Scientist: The target is the plasmid stabilization system protein ParE from Candidatus Kentron sp. DK: MMAKLYFTERYKRDLLRIYKTSLRDFGYGTAQKTMRQIRAVEARLREDELIGKTDPEHHSHRFSFVSIRNSQKLFFEKDGDVIYMVTAGHDHRNWKVLLKGLERYTDEQISKSKR

The starting binder is a nanobody: EVQLVESGGGLVQPGGSLRLSCAASGRTSSVDLMAWFRQAPGQEREFVAGIFLSDGEKLYADSVRGRFTNSRDNSKNTLYLQMNSLRAEDTAVYYCAAIDVLDTSYNGPDPVLEYWGQGTLVTVSS

Numbering each chain sequentially, how does it sit?

Colleague: Mostly against helices. Its CDR2 loop covers target Leu16, Tyr19, Lys20 and Leu23, while CDR3 reaches Phe7, Met35 and Arg39. Every structure and binding judgment here comes from computation rather than experiment.

Scientist: The first mutant is Ser54→Met, Ile99→Phe and Val112→Phe. Ser54 grazes target Leu16, Ile99 grazes Tyr19 and Tyr28, and Val112 rests on Tyr19 and Met35. Is it a downgrade?

Colleague: Yes, a predicted downgrade, so the start remains the current lead. Met54 reaches target Arg13 and Leu16, Phe99 only brushes Tyr19, and Phe112 keeps valine's partners. The extra bulk may fit poorly.

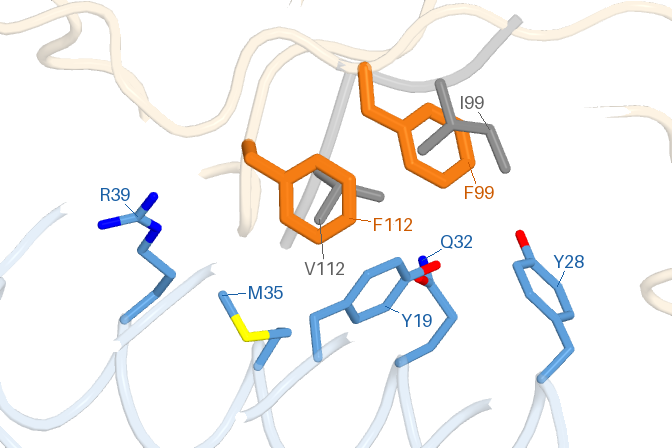
Val112→Phe and Ile99→Phe near target Tyr19, Tyr28 and Met35, with old side chains gray, new ones orange and target residues blue. Dashes in these pictures mark polar contacts in a single prediction; the description keeps to bonds found in a majority of the models.

Scientist: Describe the effect of Ser54→Thr, Leu59→Arg and Leu102→Ile. Leu59 lies against target Leu23 and Arg24, Leu102 against Lys12 and Leu16.

Colleague: Predicted affinity holds steady. Arg59 adds a hydrogen bond to target Lys20's backbone and Ile102 adds Leu15, while Thr54 stays peripheral. Both leucines' partners are retained, which probably explains the tolerance.

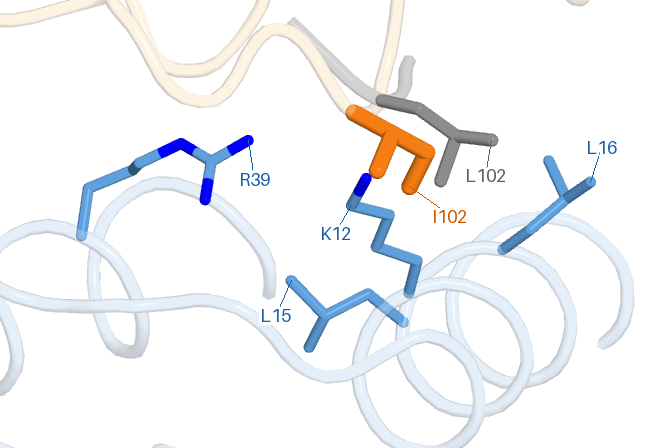
Leu102→Ile beside target Lys12, Leu15 and Leu16.

Scientist: Is binding gained or reduced with Asp32→Glu, Leu59→Tyr and Tyr106→Leu? Asp32 touches target Leu16, and Tyr106 touches Arg46.

Colleague: Neither, in the prediction. Glu32 loses steady contact, Tyr59 keeps leucine's partners, and Leu106 moves to target Leu5. Gains and losses may cancel.

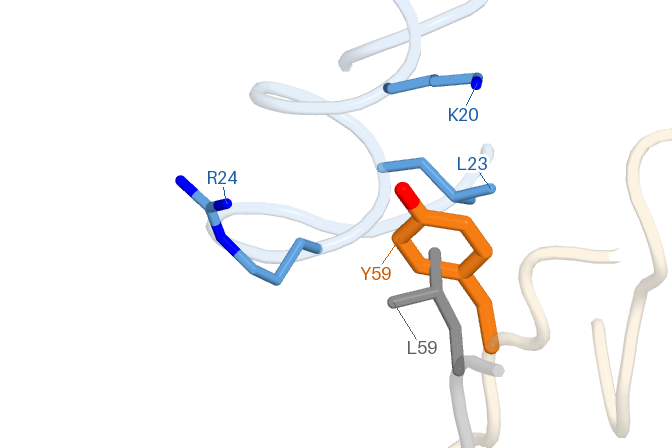
Leu59→Tyr beside target Leu23 and Arg24.

Scientist: What's the verdict on Val101→Tyr, Thr104→Ile and Tyr106→Trp? Val101 sits against target Leu16 and Tyr19, Thr104 against Phe7.

Colleague: Unfavourable, with much weaker predicted binding. Tyr101 leaves target Leu16 for Gln32 and Met35, Ile104 adds Lys12, and Trp106 only skims Arg46. A ring may be too large for valine's place.

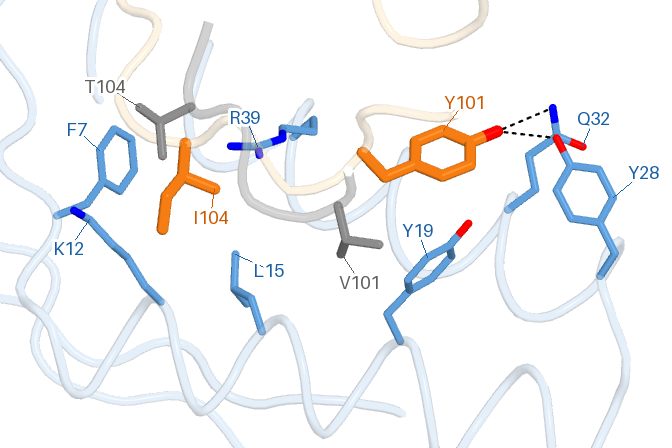
Val101→Tyr and Thr104→Ile among target Phe7, Lys12, Tyr19 and Gln32.

Scientist: Does Glu57→Asp with Leu59→Asp bind less or more avidly? Glu57 forms a salt bridge with target Lys20.

Colleague: Less avidly, as modelled. Asp57 keeps that bridge, and Asp59 pairs with target Arg24 but leaves Leu23. The new charge pair apparently cannot repay the lost hydrophobic packing.

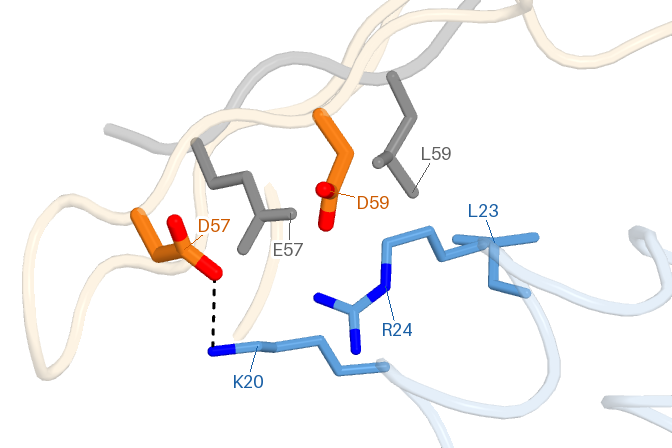
Leu59→Asp and Glu57→Asp near target Lys20, Leu23 and Arg24.

Scientist: Is the mutant with Asp55→Phe, Ile99→Thr and Leu102→Phe a stronger binder? Asp55 also pairs with target Lys20.

Colleague: No, it is predicted to be far weaker. No reliable pose emerges, so contacts cannot explain why.

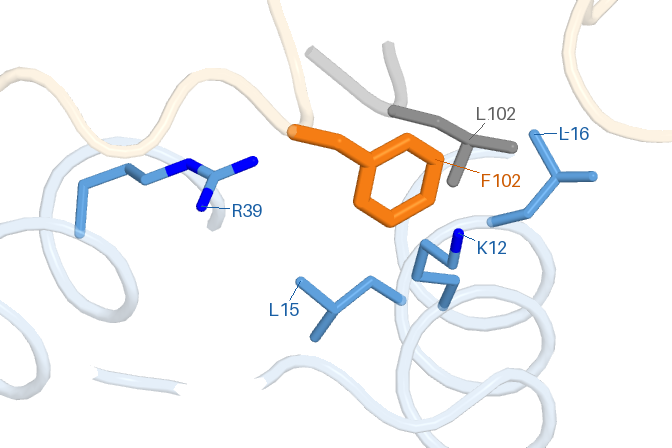
Leu102→Phe with target Lys12, Leu15 and Leu16.

Scientist: Should Phe52→Tyr, Leu59→Ile and Tyr106→Asn count as a downgrade? Phe52 nestles among target Leu16, Tyr19, Lys20 and Leu23.

Colleague: Yes, a computed downgrade. Tyr52 retains only target Lys20, Ile59 keeps leucine's partners, and Asn106 brushes Arg39 and Arg46. The added hydroxyl probably suits that hydrophobic patch poorly, though it isn't tested alone.

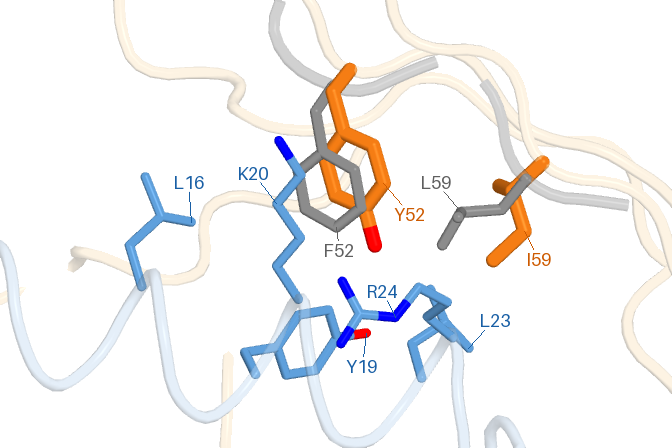
Phe52→Tyr and Leu59→Ile near target Leu16, Tyr19, Lys20 and Leu23.

Scientist: Describe the effect of Ser54→Ala, Asp103→Ser and Pro111→Asn. Asp103 has no steady partner, while Pro111 meets target Gln32, Met35, Arg36 and Arg39.

Colleague: Predicted affinity holds steady. Ala54 and Asn111 lack stable contacts, Ser103 grazes target Arg39, and binder Ile99 settles on target Tyr28. The proline's contacts seem dispensable here.

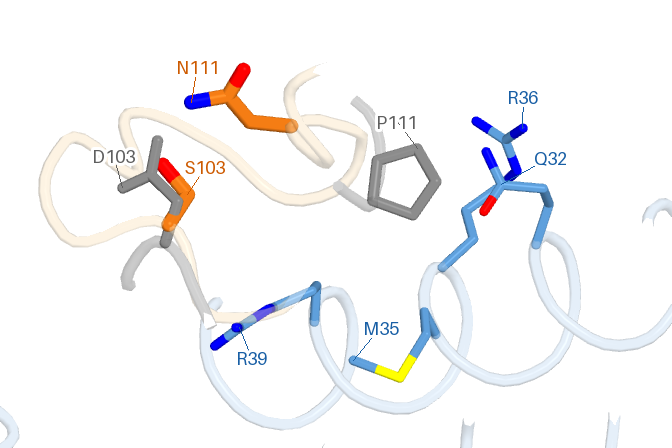
Pro111→Asn and Asp103→Ser near target Met35, Arg36 and Arg39.

Scientist: Is binding gained or reduced with Thr104→Val, Gly108→His and Val112→Pro? Thr104 touches target Phe7, Gly108 nothing steadily, and Val112 Tyr19 and Met35.

Colleague: Gained, by prediction, and this becomes the current lead. Pro112 lies against target Gln32 and Met35, Val104 grazes Lys12 and His108 grazes Arg46, although backbone hydrogen bonds to Arg39 disappear. Proline may usefully stiffen the loop, but the contacts don't settle it.

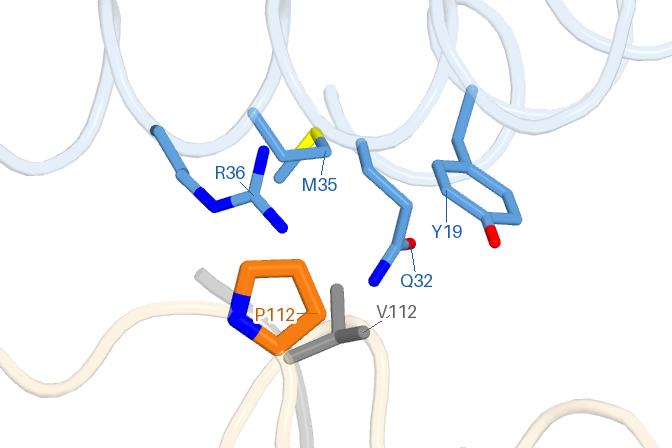
Val112→Pro near target Tyr19, Gln32 and Met35.

Scientist: What's the verdict on Leu59→Asn with Asn107→Asp? Leu59 still covers target Leu23 and Arg24, and Asn107 has no steady partner.

Colleague: Favourable: predicted binding improves, and both carry forward. Asn59 keeps target Leu23, which Asp59 lost, and binder Phe47 gains target Tyr28. Asp107 remains unengaged, though its charge may suit this basic surface.

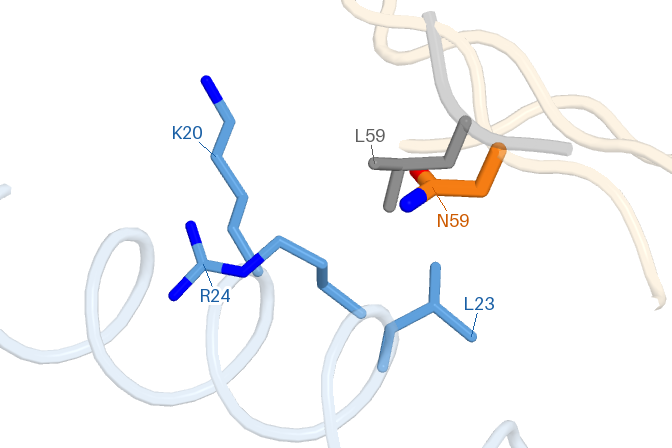
Leu59→Asn beside target Leu23 and Arg24.

Scientist: Do Asp103→Asn, His108→Ser and Pro109→Gly make it bind less or more avidly? None of the old residues holds a steady contact.

Colleague: More avidly, as modelled, making this the current lead. Asn103 stays free, Ser108 brushes target Leu5, Phe7 and Arg46, and Gly109 brushes Phe7 and Arg39. Binder Asp32 and Val101 gain target Leu16, and Leu102's backbone bonds to target Arg39. Smaller, more flexible residues may let the loop settle.

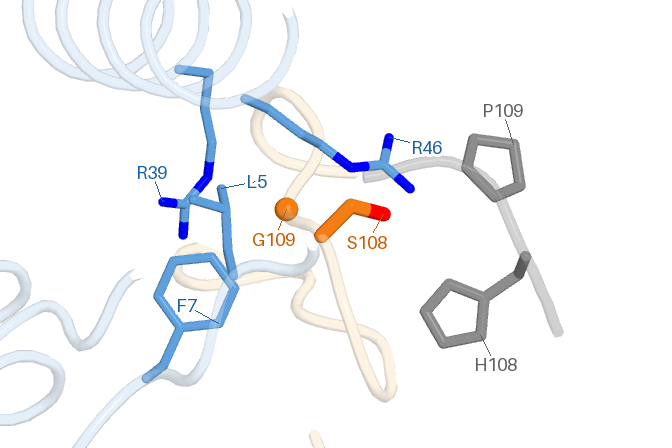
His108→Ser and Pro109→Gly near target Leu5, Phe7, Arg39 and Arg46, with the old binder laid onto the new pose.

Scientist: Is the mutant with Asn59→Leu, Pro112→Val and Glu114→Ala stronger? The first two restore starting residues, and Glu114 hydrogen-bonds to target Tyr28 and Gln32.

Colleague: No, it is predicted to be weaker. Leu59 and Val112 recover their original partners, while Ala114 holds nothing. Losing glutamate's bonds may hurt, but so may either reversion.

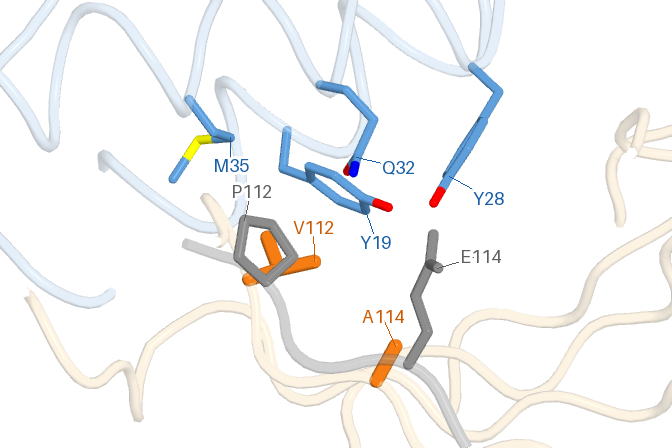
Pro112→Val and Glu114→Ala near target Tyr19, Tyr28, Gln32 and Met35.

Scientist: Is Ile99→Val with Ser108→Asp a downgrade? Ile99 now rests on target Tyr28, and Ser108 skims Leu5, Phe7 and Arg46.

Colleague: Yes, a predicted downgrade. Val99 makes only glancing contacts and Asp108 disengages. Binder Asp107 also loses a backbone hydrogen bond that it makes with target Leu5 in the current lead, suggesting the loop shifts.

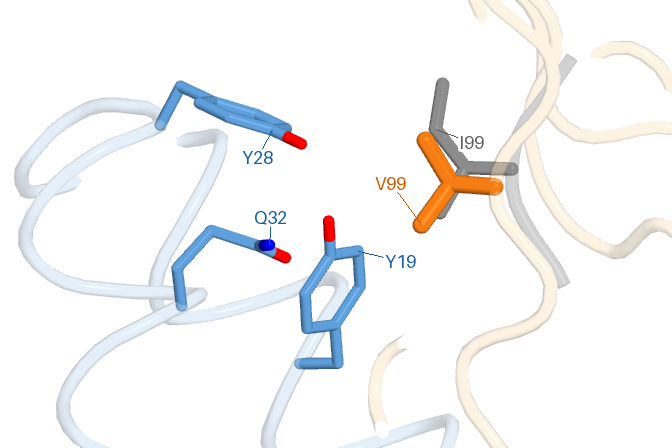
Ile99→Val near target Tyr19, Tyr28 and Gln32.

Scientist: Describe the effect of Asp55→His with Leu102→Ile. Asp55 pairs with target Lys20, while Leu102 meets Lys12 and Arg39.

Colleague: Predicted affinity falls sharply. His55 merely grazes target Lys20, Ile102 covers Lys12, Leu15 and Leu16, and the bond with Leu5 goes. Since Ile102 was tolerated earlier, the lost salt bridge is the likelier cause, although CDR3 has since changed.

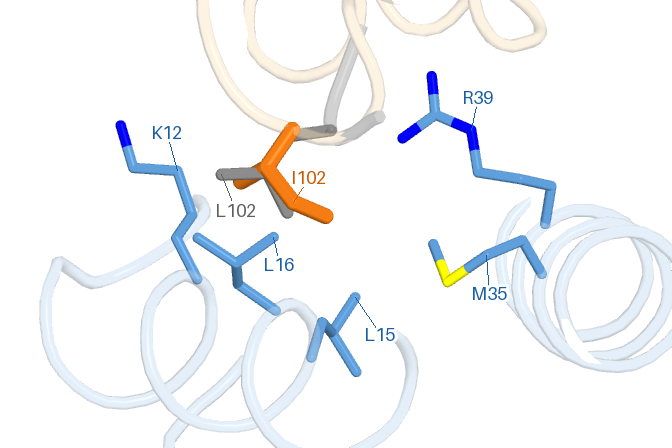
Leu102→Ile among target Lys12, Leu15, Leu16 and Arg39.

Scientist: Is binding gained or reduced with Phe52→Glu, Val101→Asn and Tyr106→Val? Phe52 and Val101 share target Leu16 and Tyr19, and Tyr106 now grazes Leu5.

Colleague: Greatly reduced, by prediction, with no dependable pose. Putting polar groups against that hydrophobic patch is plausibly costly.

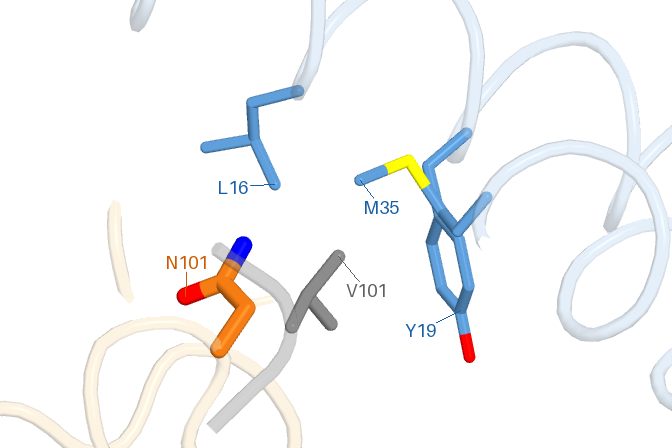
Val101→Asn near target Leu16, Tyr19 and Met35, with the mutant laid onto the earlier design's pose.

Scientist: What's the verdict on Ile99→Met with Asp107→Ile? Ile99 touches target Tyr28, while Asp107 now touches Lys4, bonds with Leu5's backbone and forms a salt bridge with Arg46.

Colleague: Unfavourable, with far weaker computed binding. Met99 keeps target Tyr28, but Ile107 loses all those partners, suggesting aspartate has become an anchor.

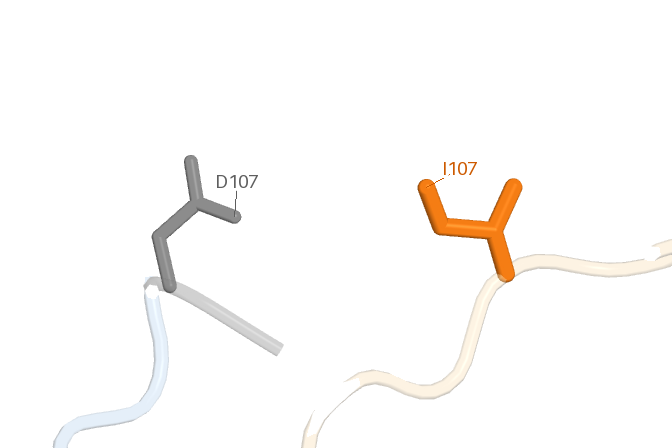
Asp107→Ile, with the old binder laid onto the new pose and no target residue close enough to draw.

Scientist: Do Val101→Gln, Val104→Phe and Gly109→Leu make it bind less or more avidly? Val101 contacts target Leu16, Tyr19 and Met35, Val104 contacts Phe7, and Gly109 skims Phe7 and Arg39.

Colleague: Less avidly, as modelled. Gln101 trades target Leu16 for a hydrogen bond to Gln32. Phe104 adds target Tyr11, Lys12 and Leu15, and Leu109 reaches Leu5, Glu42 and Ala43. Broader contact may not compensate for reduced packing on Leu16.

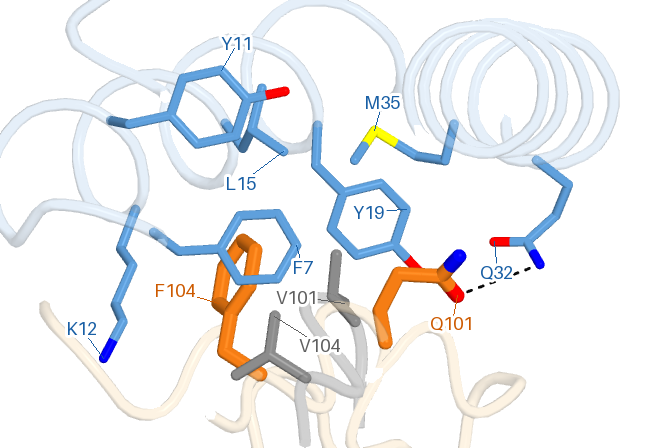
Val104→Phe and Val101→Gln among target Phe7, Tyr11, Tyr19 and Gln32.

Scientist: Which design is best overall?

Colleague: The current lead, carrying Leu59→Asn, Asp103→Asn, Thr104→Val, Asn107→Asp, Gly108→Ser, Pro109→Gly and Val112→Pro. It has a confidently modelled interface and is predicted to bind far better than the start: EVQLVESGGGLVQPGGSLRLSCAASGRTSSVDLMAWFRQAPGQEREFVAGIFLSDGEKNYADSVRGRFTNSRDNSKNTLYLQMNSLRAEDTAVYYCAAIDVLNVSYDSGDPPLEYWGQGTLVTVSS

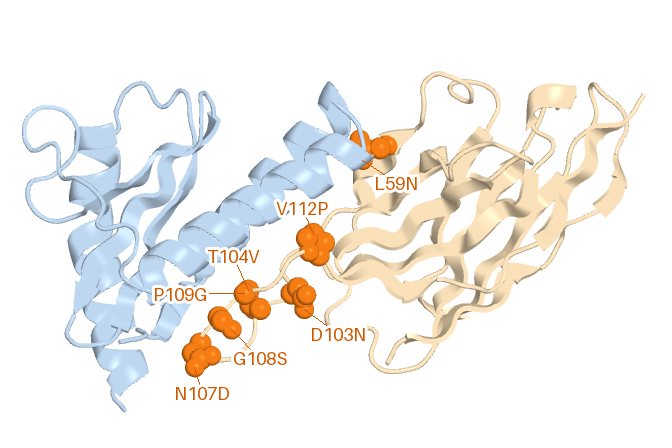
The final complex, target pale blue and binder pale orange, with side chains that differ from the start as orange spheres.

Scientist: So what does this target want from a binder?

Colleague: The changes come in groups, so individual roles are inferences. The predictions favor a hydrophobic centre, with binder Phe52 and a compact Val101 over target Leu16 and Tyr19, Ile99 on target Tyr28, and a residue at 59 that keeps touching target Leu23.

Around it, they favor well-placed acids: Asp55 for target Lys20, Asp107 for target Arg46, and Glu114 for target Tyr28 and Gln32. In CDR3 they favor small residues at 108 and 109, proline at 112, and backbone pairing with the target's strand at Leu5.

They disfavor polar replacements at 52 and 101, removing those acids, and adding bulk or charge at the expense of existing hydrophobic packing.